Client: The chemical problem at this site is that acidic and greasy side chains lie close together, along the exposed edge of a strand and on a helix beside it. A binder has to cover the grease without stranding a charge, and satisfy the acids without giving up the fit. The target is a Bet v I/Major latex protein domain-containing protein from Liquorilactobacillus, and the binder is a minibinder of 83 residues.
Target sequence: MNFIIDSYEAEIVQGEINDFKIGFSASNSDGESLTYSAKVFKKDLSEGKELKDTIMNDVTVIAMNKLKSYIAATE
Starting binder sequence: SRELEMLSLMKNALIDAIEAYRRGPRTPRSRKRAEKAVAKILQRYSKFMDEKEIESARKQALEILDNPDQPEYRLRMFPRYQV

Predicted starting complex, target first:
Amino acid sequence: MNFIIDSYEAEIVQGEINDFKIGFSASNSDGESLTYSAKVFKKDLSEGKELKDTIMNDVTVIAMNKLKSYIAATE
Amino acid sequence: SRELEMLSLMKNALIDAIEAYRRGPRTPRSRKRAEKAVAKILQRYSKFMDEKEIESARKQALEILDNPDQPEYRLRMFPRYQV
């Protein structure tokens, strides 16, 4: 299953980036599919990092790590 | 990827141009400057987007400029890149 980024959105509040919203989709040749949407906030970054300085590649990694954590929580 | 990095840079440039208008004098002249800045930014990054993505970004930026007193706004892109 290959994930693609199908949307990327920055929300700006009072002139500052408040969050990124990343949309993913995936499908395989057997007709199975998945969609996943995540928000990335400043609290999701390493200490001292700012959203404005976080490139889309890093936002993607953070969002996928959050998904892995959510899945692991579903015993 | 380099495309995702360039789109991130474009986003920051668009935000800077939009905020320069929202925080400064909102005159016909400053509006024209903001529109030109948006156009120049989109032209600079145009090889990383198709025409539909460019037009979407332009329309979003213009709509945000038309509503400068909104407390928040969003910039959306549809990159369709493999992770």

Consultant: The starting binder meets the target in two ways. Its first helix lies across the greasy part of the site, and a strand near its C-terminus, with the loop that follows, pairs backbone to backbone with the target's edge strand. Nothing here has been tested at the bench: the structures and the effects on binding alike are a model's predictions. Each candidate is compared with the incumbent, the best design so far.

Client: Take the first helix. What does Asn12Met do, trading a small polar amide for a longer, greasy side chain?

Consultant: The candidate is inferior by the score, so the incumbent stays. Asn12 of the binder uses its side chain to hydrogen-bond the backbone of the target's Lys52. Met12 instead rests against Ile17 and Lys52 of the target, and the hydrogen bond is gone. Probably the added greasy contact doesn't repay the lost polar one.

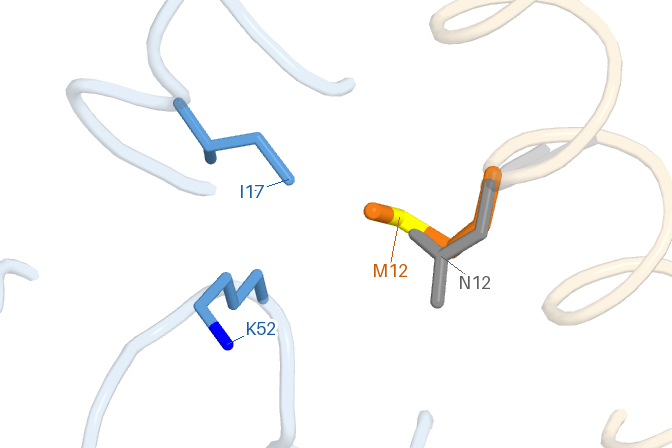
Asn12Met in close-up, with the old side chain in gray, the new one in orange, and the target's Ile17 and Lys52 in blue. Dashes in these pictures mark polar contacts in a single prediction; the text counts only contacts that most of the models share.

Client: Next is the loop after the binder's strand. What about Arg80Val, which removes a long, charged side chain?

Consultant: It is predicted to be harmless, with no real gain either, and the incumbent is kept. Arg80 only grazes the target's Ile4, Ile5 and Asp6, and Val80 has equally light contact with Ile4 and Ile5. The binder's Arg74 also loses its contact with the target's Glu9, without visible cost. A side chain that does so little is presumably easy to replace.

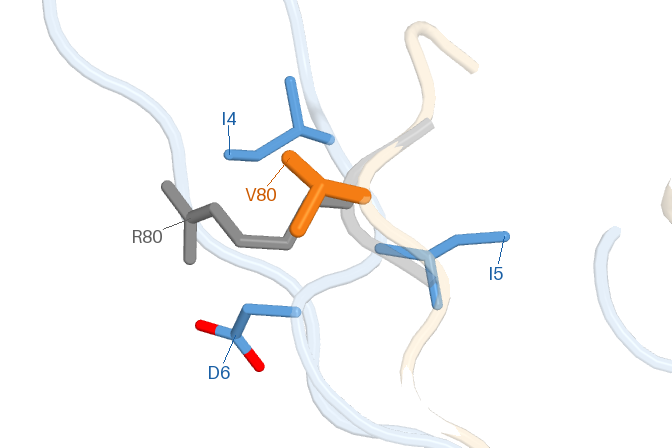
Arg80Val in close-up, with the target's Ile4, Ile5 and Asp6.

Client: And Tyr73Thr, in the binder's strand, where a large aromatic ring becomes a small, branched polar side chain?

Consultant: Predicted affinity is far lower, and the candidate is dropped. Tyr73 lies against the target's Ile12, while its backbone hydrogen-bonds the backbone of that same residue. With Thr73 the model can't place the binder with confidence, so there are no new contacts to compare. The likely reason is the loss of a broad greasy surface over Ile12.

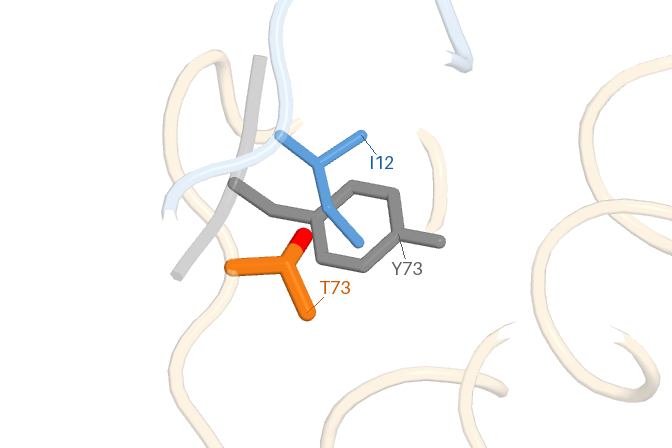
Tyr73Thr in close-up, with the target's Ile12.

Client: Back to the loop, then. Does Arg80Ala, a still smaller replacement, behave differently from valine?

Consultant: No, the modelled interface neither improves nor deteriorates to any meaningful degree, and the incumbent stands. Ala80 keeps only a faint contact with the target's Ile5, and the neighboring Gln82 of the binder now leans on the target's Ile4. Together with the valine result, this suggests that the arginine's charge and length count for little here.

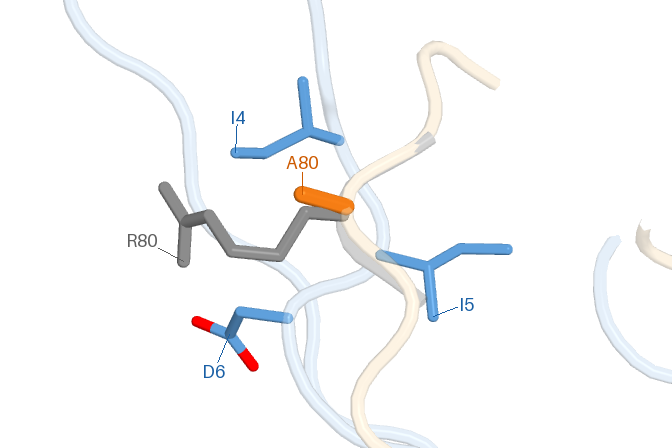
Arg80Ala in close-up, with the target's Ile4, Ile5 and Asp6.

Client: What does Arg74Tyr do, swapping a positive charge in the middle of the binder's strand for an aromatic ring?

Consultant: It is predicted to destabilize the complex badly, so Arg74 remains. That arginine lies along the target's Glu9 and Glu11 and forms salt bridges with both. The tyrosine candidate has no trustworthy placement on the target. A neutral ring can't balance two acids, which is the probable cause.

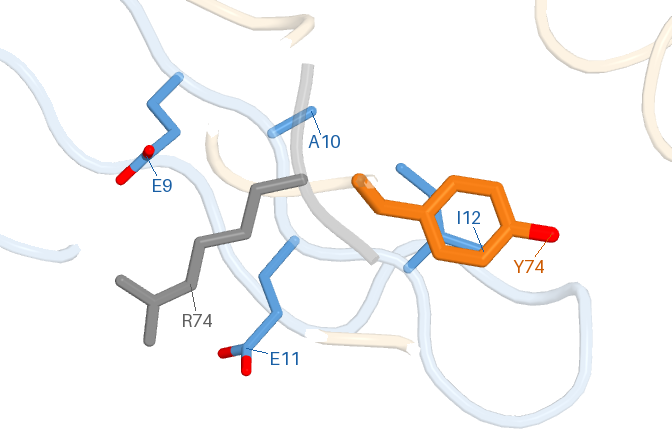
Arg74Tyr in close-up, with the variant laid onto the earlier design's pose and the target's Glu9, Ala10, Glu11 and Ile12 shown.

Client: Two positions along the same strand is Arg76. How does Arg76Lys fare, with the charge kept but its shape changed?

Consultant: The score barely separates it from the incumbent, which is retained. Arg76 lies against the target's Glu9, and so does Lys76. The binder's Gln82 also picks up contact with the target's Ile4, to no clear benefit. Since both side chains are long and positive, similar behavior beside an acid is reasonable.

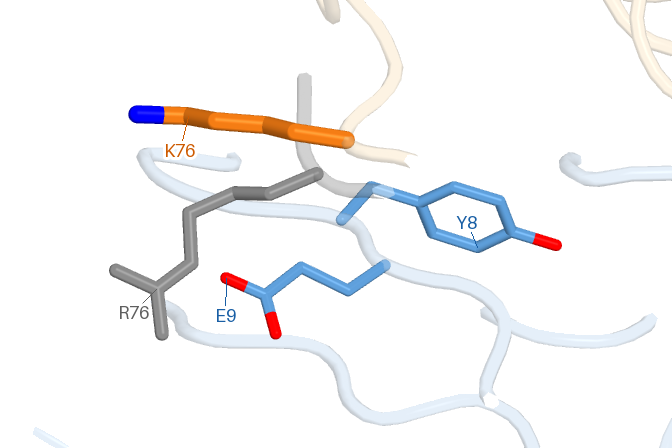
Arg76Lys in close-up, with the target's Tyr8 and Glu9.

Client: Now the start of the strand. What is the effect of Glu72Lys, which turns a negative charge into a positive one?

Consultant: This candidate is superior by the score and becomes the new incumbent, so Lys72 is carried forward. Glu72 rests on the target's Val13 but sits close to the target's Glu11, like charge facing like. Lys72 keeps the contact with Val13 and forms a salt bridge with Glu11. Replacing a repulsion with an attraction is the simplest explanation.

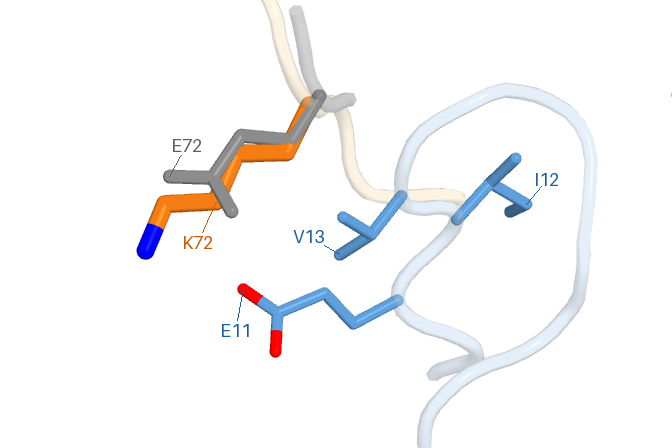
Glu72Lys in close-up, with the target's Glu11, Ile12 and Val13.

Client: With Lys72 in place, what does Pro79Leu do in the loop just past the strand?

Consultant: It is predicted to be neither helpful nor harmful, so Pro79 stays for now. In this incumbent, Pro79 touches the target's Ser7 and Tyr8. Leu79 turns to Ile5 and Met56 of the target and adds a backbone-to-backbone hydrogen bond with Asp6. That looks like a gain on paper, and the contacts don't explain why the score fails to move.

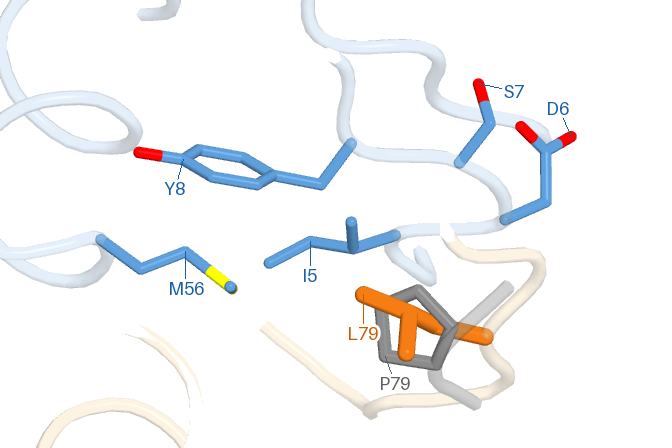
Pro79Leu in close-up, with the target's Ile5, Asp6, Ser7, Tyr8 and Met56.

Client: Return to the helix. What follows from Ile15Thr, similar in shape but more polar?

Consultant: The modelled interface deteriorates sharply, and Ile15 is kept. Ile15 sits against Ile12 and Ile17 of the target, whereas Thr15 reaches only Ile12. Elsewhere, the binder's Ser8 loses its contact with the target's Ile55. A hydroxyl group is a poor match for a greasy pocket of isoleucines, which may account for much of the damage.

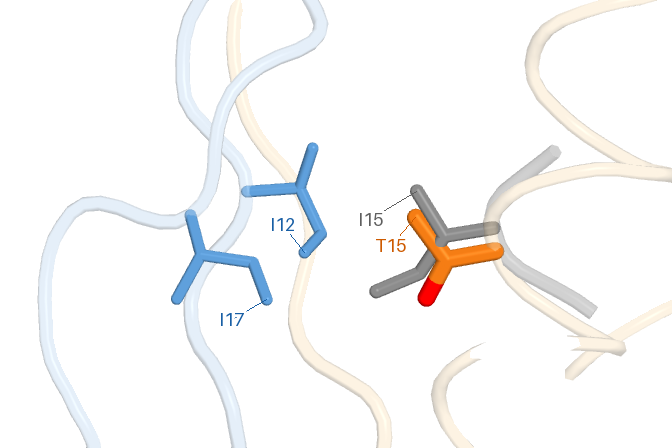
Ile15Thr in close-up, with the target's Ile12 and Ile17.

Client: What if position 72 changes again, from the incumbent's lysine to an aromatic ring: Lys72Phe?

Consultant: Predicted affinity is much lower, and Lys72 stays. The salt bridge to the target's Glu11 disappears, though Phe72 still touches Glu11 and Val13. The whole binder also settles differently: Ser8 leaves the target's Ile55, Pro71 loses its backbone hydrogen bond with Gln14, and Arg74 is no longer near the like-charged Lys39 of the target. Phenylalanine probably suffers from having no charge to offer Glu11.

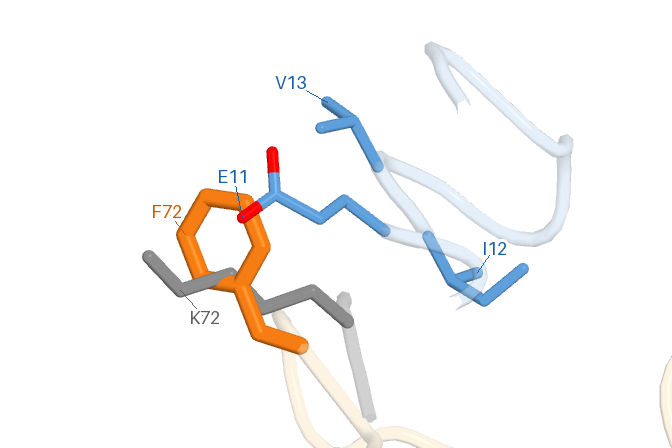
Lys72Phe in close-up, with the old binder laid onto the new pose and the target's Glu11, Ile12 and Val13 shown.

Client: Further along the helix, what does Glu19Asp do, with the same charge on a shorter side chain?

Consultant: It is predicted to be harmful, so the incumbent holds. Both Glu19 and Asp19 touch the target's Gly15, so the direct contact hardly changes. What goes missing is the backbone hydrogen bond between the binder's Pro71 and the target's Gln14. The shorter reach may matter, but the contacts don't show how it would.

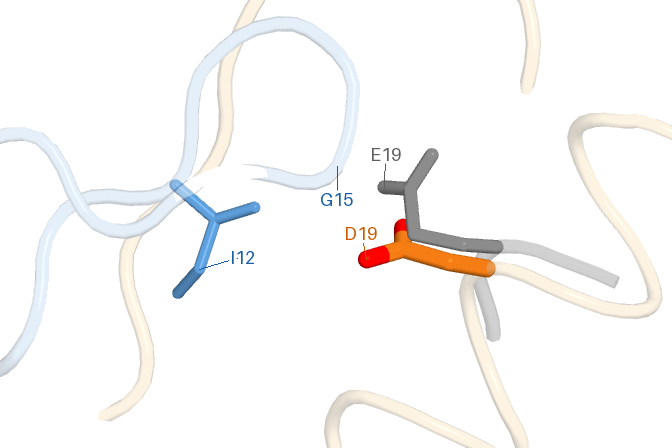
Glu19Asp in close-up, with the target's Ile12 and Gly15.

Client: And Arg76Leu, which removes the charge at a position where lysine has already been tried?

Consultant: The candidate is inferior by the score, and Arg76 is retained. Leu76 lies against the target's Glu9 just as the arginine does, so a tally of contacts misses the difference. Their quality probably differs: leucine can offer an acid neither charge nor hydrogen bond.

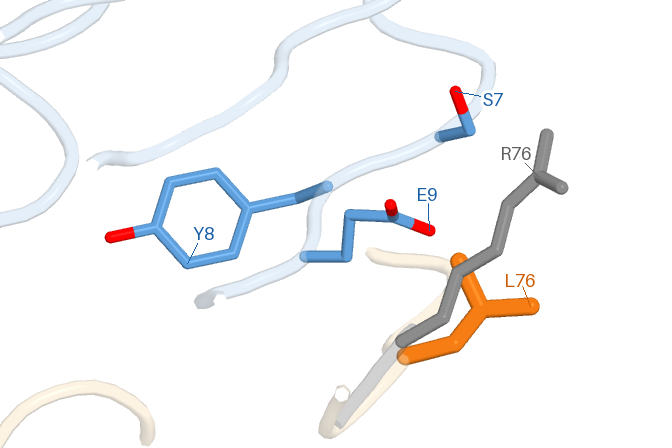
Arg76Leu in close-up, with the target's Ser7, Tyr8 and Glu9.

Client: The next candidate combines three mutations: Leu9Tyr in the helix, Arg74Lys in the strand and Pro79Leu in the loop. What do they do together?

Consultant: Together they are predicted to stabilize the complex, and all three are carried forward in the new incumbent. Leu9 has no lasting contact with the target, and Tyr9 only brushes Ile55. Arg74 has salt bridges with the target's Glu9 and Glu11 but also sits near its Lys39; Lys74 still lies against both acids, without the salt bridges or the close approach to Lys39. Leu79 rests on the target's Ile5 and gains the backbone hydrogen bond with Asp6, while the binder's Glu5 newly meets Ile55. Pro79Leu alone makes no clear difference to the previous incumbent, so it doesn't explain the gain by itself. Whether the credit belongs to another mutation or to the combination is unresolved.

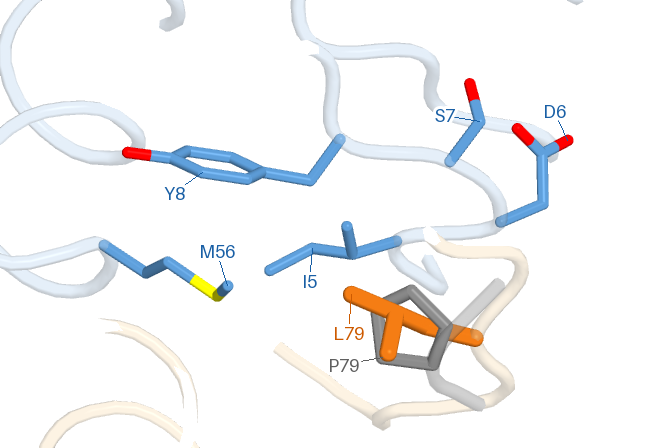
Pro79Leu, one of the three combined mutations, in close-up with the target's Ile5, Asp6, Ser7, Tyr8 and Met56.

Client: On this new incumbent, how does Arg76Thr do, being short and uncharged but still polar?

Consultant: It is predicted to be harmless and brings no advantage, so Arg76 remains. Thr76 keeps touching the target's Glu9 and adds a hydrogen bond to it. That bond plausibly makes up for the lost positive charge, something leucine couldn't do.

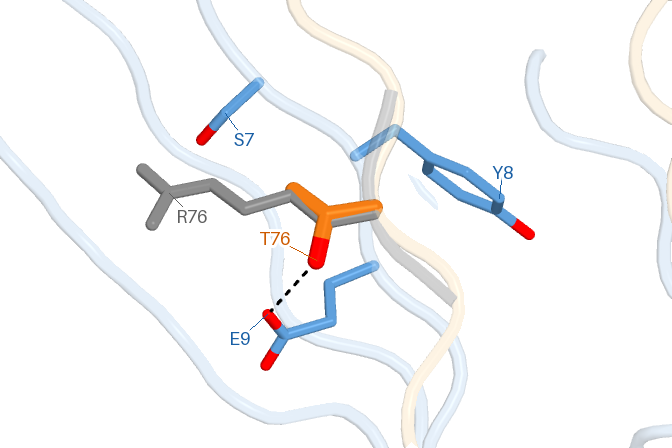
Arg76Thr in close-up, with the target's Ser7, Tyr8 and Glu9.

Client: What about Arg23Ser, further down the helix, where a long charged side chain becomes a very short one?

Consultant: Predicted affinity is essentially unchanged, and the incumbent is kept. Arg23 makes only light contact with the target's Gln14 and Gly15, and Ser23 has no steady contact at all. There was evidently little to lose at this position.

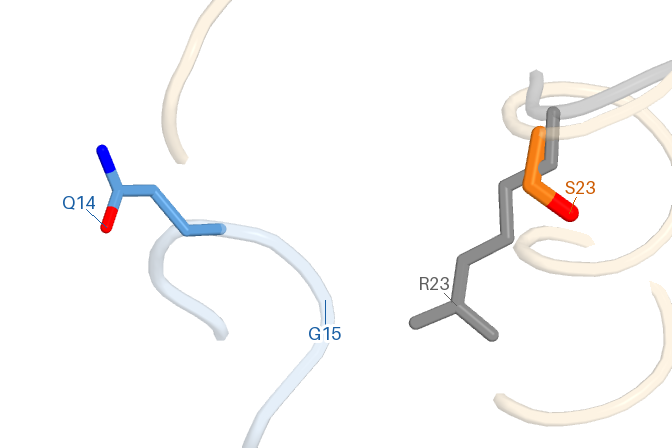
Arg23Ser in close-up, with the target's Gln14 and Gly15.

Client: Another triple follows: Leu7Val and Glu19Ser in the helix, with Gln82Asn in the C-terminal loop. What happens?

Consultant: The modelled interface deteriorates heavily, and none of the three is adopted. Leu7 gives up its contact with the target's Met56 when it becomes valine, and Glu19 gives up Gly15 when it becomes serine. Asn82 grazes the target's Phe3 and Ile4 just as Gln82 does. The two lost contacts are the natural suspects, but the mutations arrive together, so the blame can't be divided.

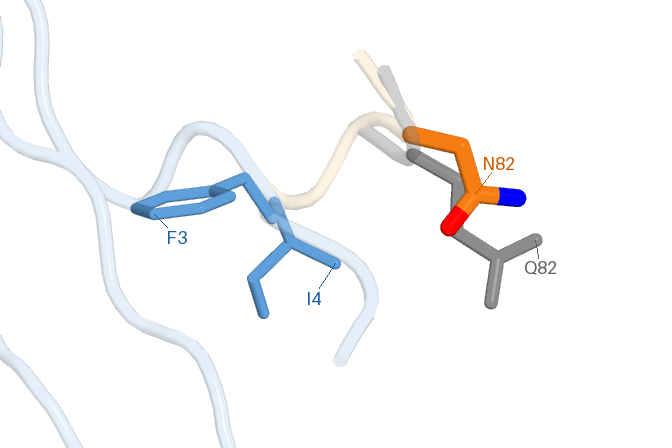
Gln82Asn, one of the three combined mutations, in close-up with the target's Phe3 and Ile4.

Client: And Lys11Leu, in the helix, exchanging a long positive side chain for a greasy one?

Consultant: It is predicted to be helpful, and Leu11 enters the incumbent. Lys11 lies against the target's Tyr8 and Phe20; Leu11 keeps Tyr8 and loses Phe20. Fewer contacts but a better score suggests that a greasy side chain suits these aromatic neighbors better than a charged one.

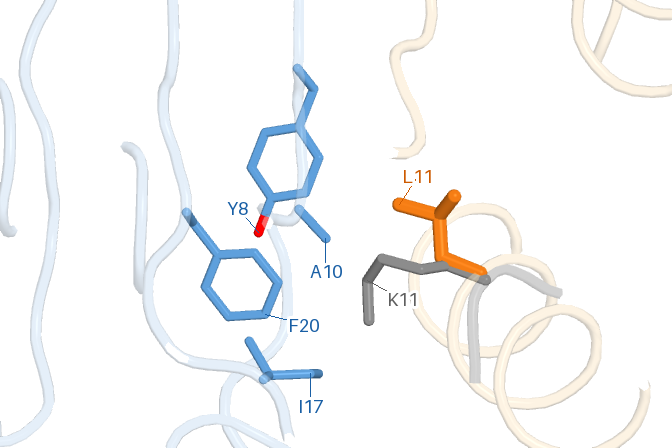
Lys11Leu in close-up, with the target's Tyr8, Ala10, Ile17 and Phe20.

Client: That completes the series. Which design is best overall, and what does it carry?

Consultant: The last incumbent is the overall best, and it is far superior by the score to the starting design. It carries Leu9Tyr, Lys11Leu, Glu72Lys, Arg74Lys and Pro79Leu. The model places it on the target with confidence, but whether it binds in reality is unknown.
Final binder sequence: SRELEMLSYMLNALIDAIEAYRRGPRTPRSRKRAEKAVAKILQRYSKFMDEKEIESARKQALEILDNPDQPKYKLRMFLRYQV

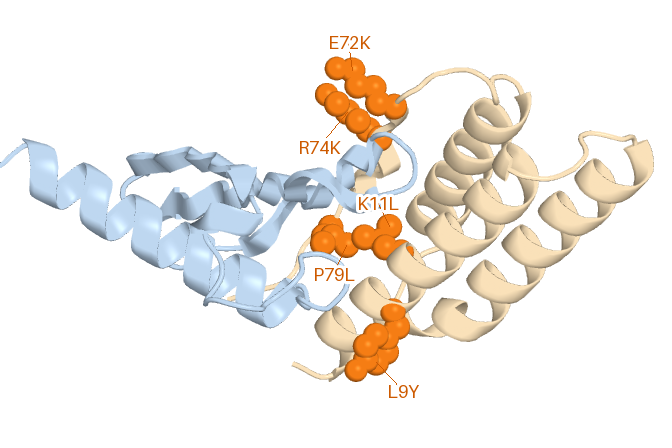
The whole final complex, with the target in pale blue, the binder in pale orange, and the side chains that differ from the start as orange spheres.

Client: So what does this target want from a binder?

Consultant: On the helix, the predictions favor grease at position 15, against the target's Ile12 and Ile17, and at position 11, near Tyr8. They favor a polar asparagine at 12, to hold the backbone of Lys52, and glutamate at 19, though the reason there is less clear. On the strand, they favor tyrosine at 73 over Ile12, and lysine at 72 near Glu11 and Val13. In the final model, Lys72 shows contact with Val13 but no steady salt bridge, so the charge argument there keeps some doubt.

Position 74 faces Glu9 and Glu11 and seems to want a positive side chain: arginine serves, and lysine is accepted as part of a combination. Position 76, beside Glu9, takes arginine, lysine or threonine about equally well, so what it needs is a polar partner for the acid. Positions 23 and 80 look free to vary, at least among the few side chains tried.

What the predictions advise against is a negative charge at 72, an aromatic ring at 72 or 74, leucine at 76, and polar threonine at 15 or 73. In short, match the acids with positive or hydrogen-bonding side chains, cover the isoleucines with grease, and keep the strand's backbone pairing intact.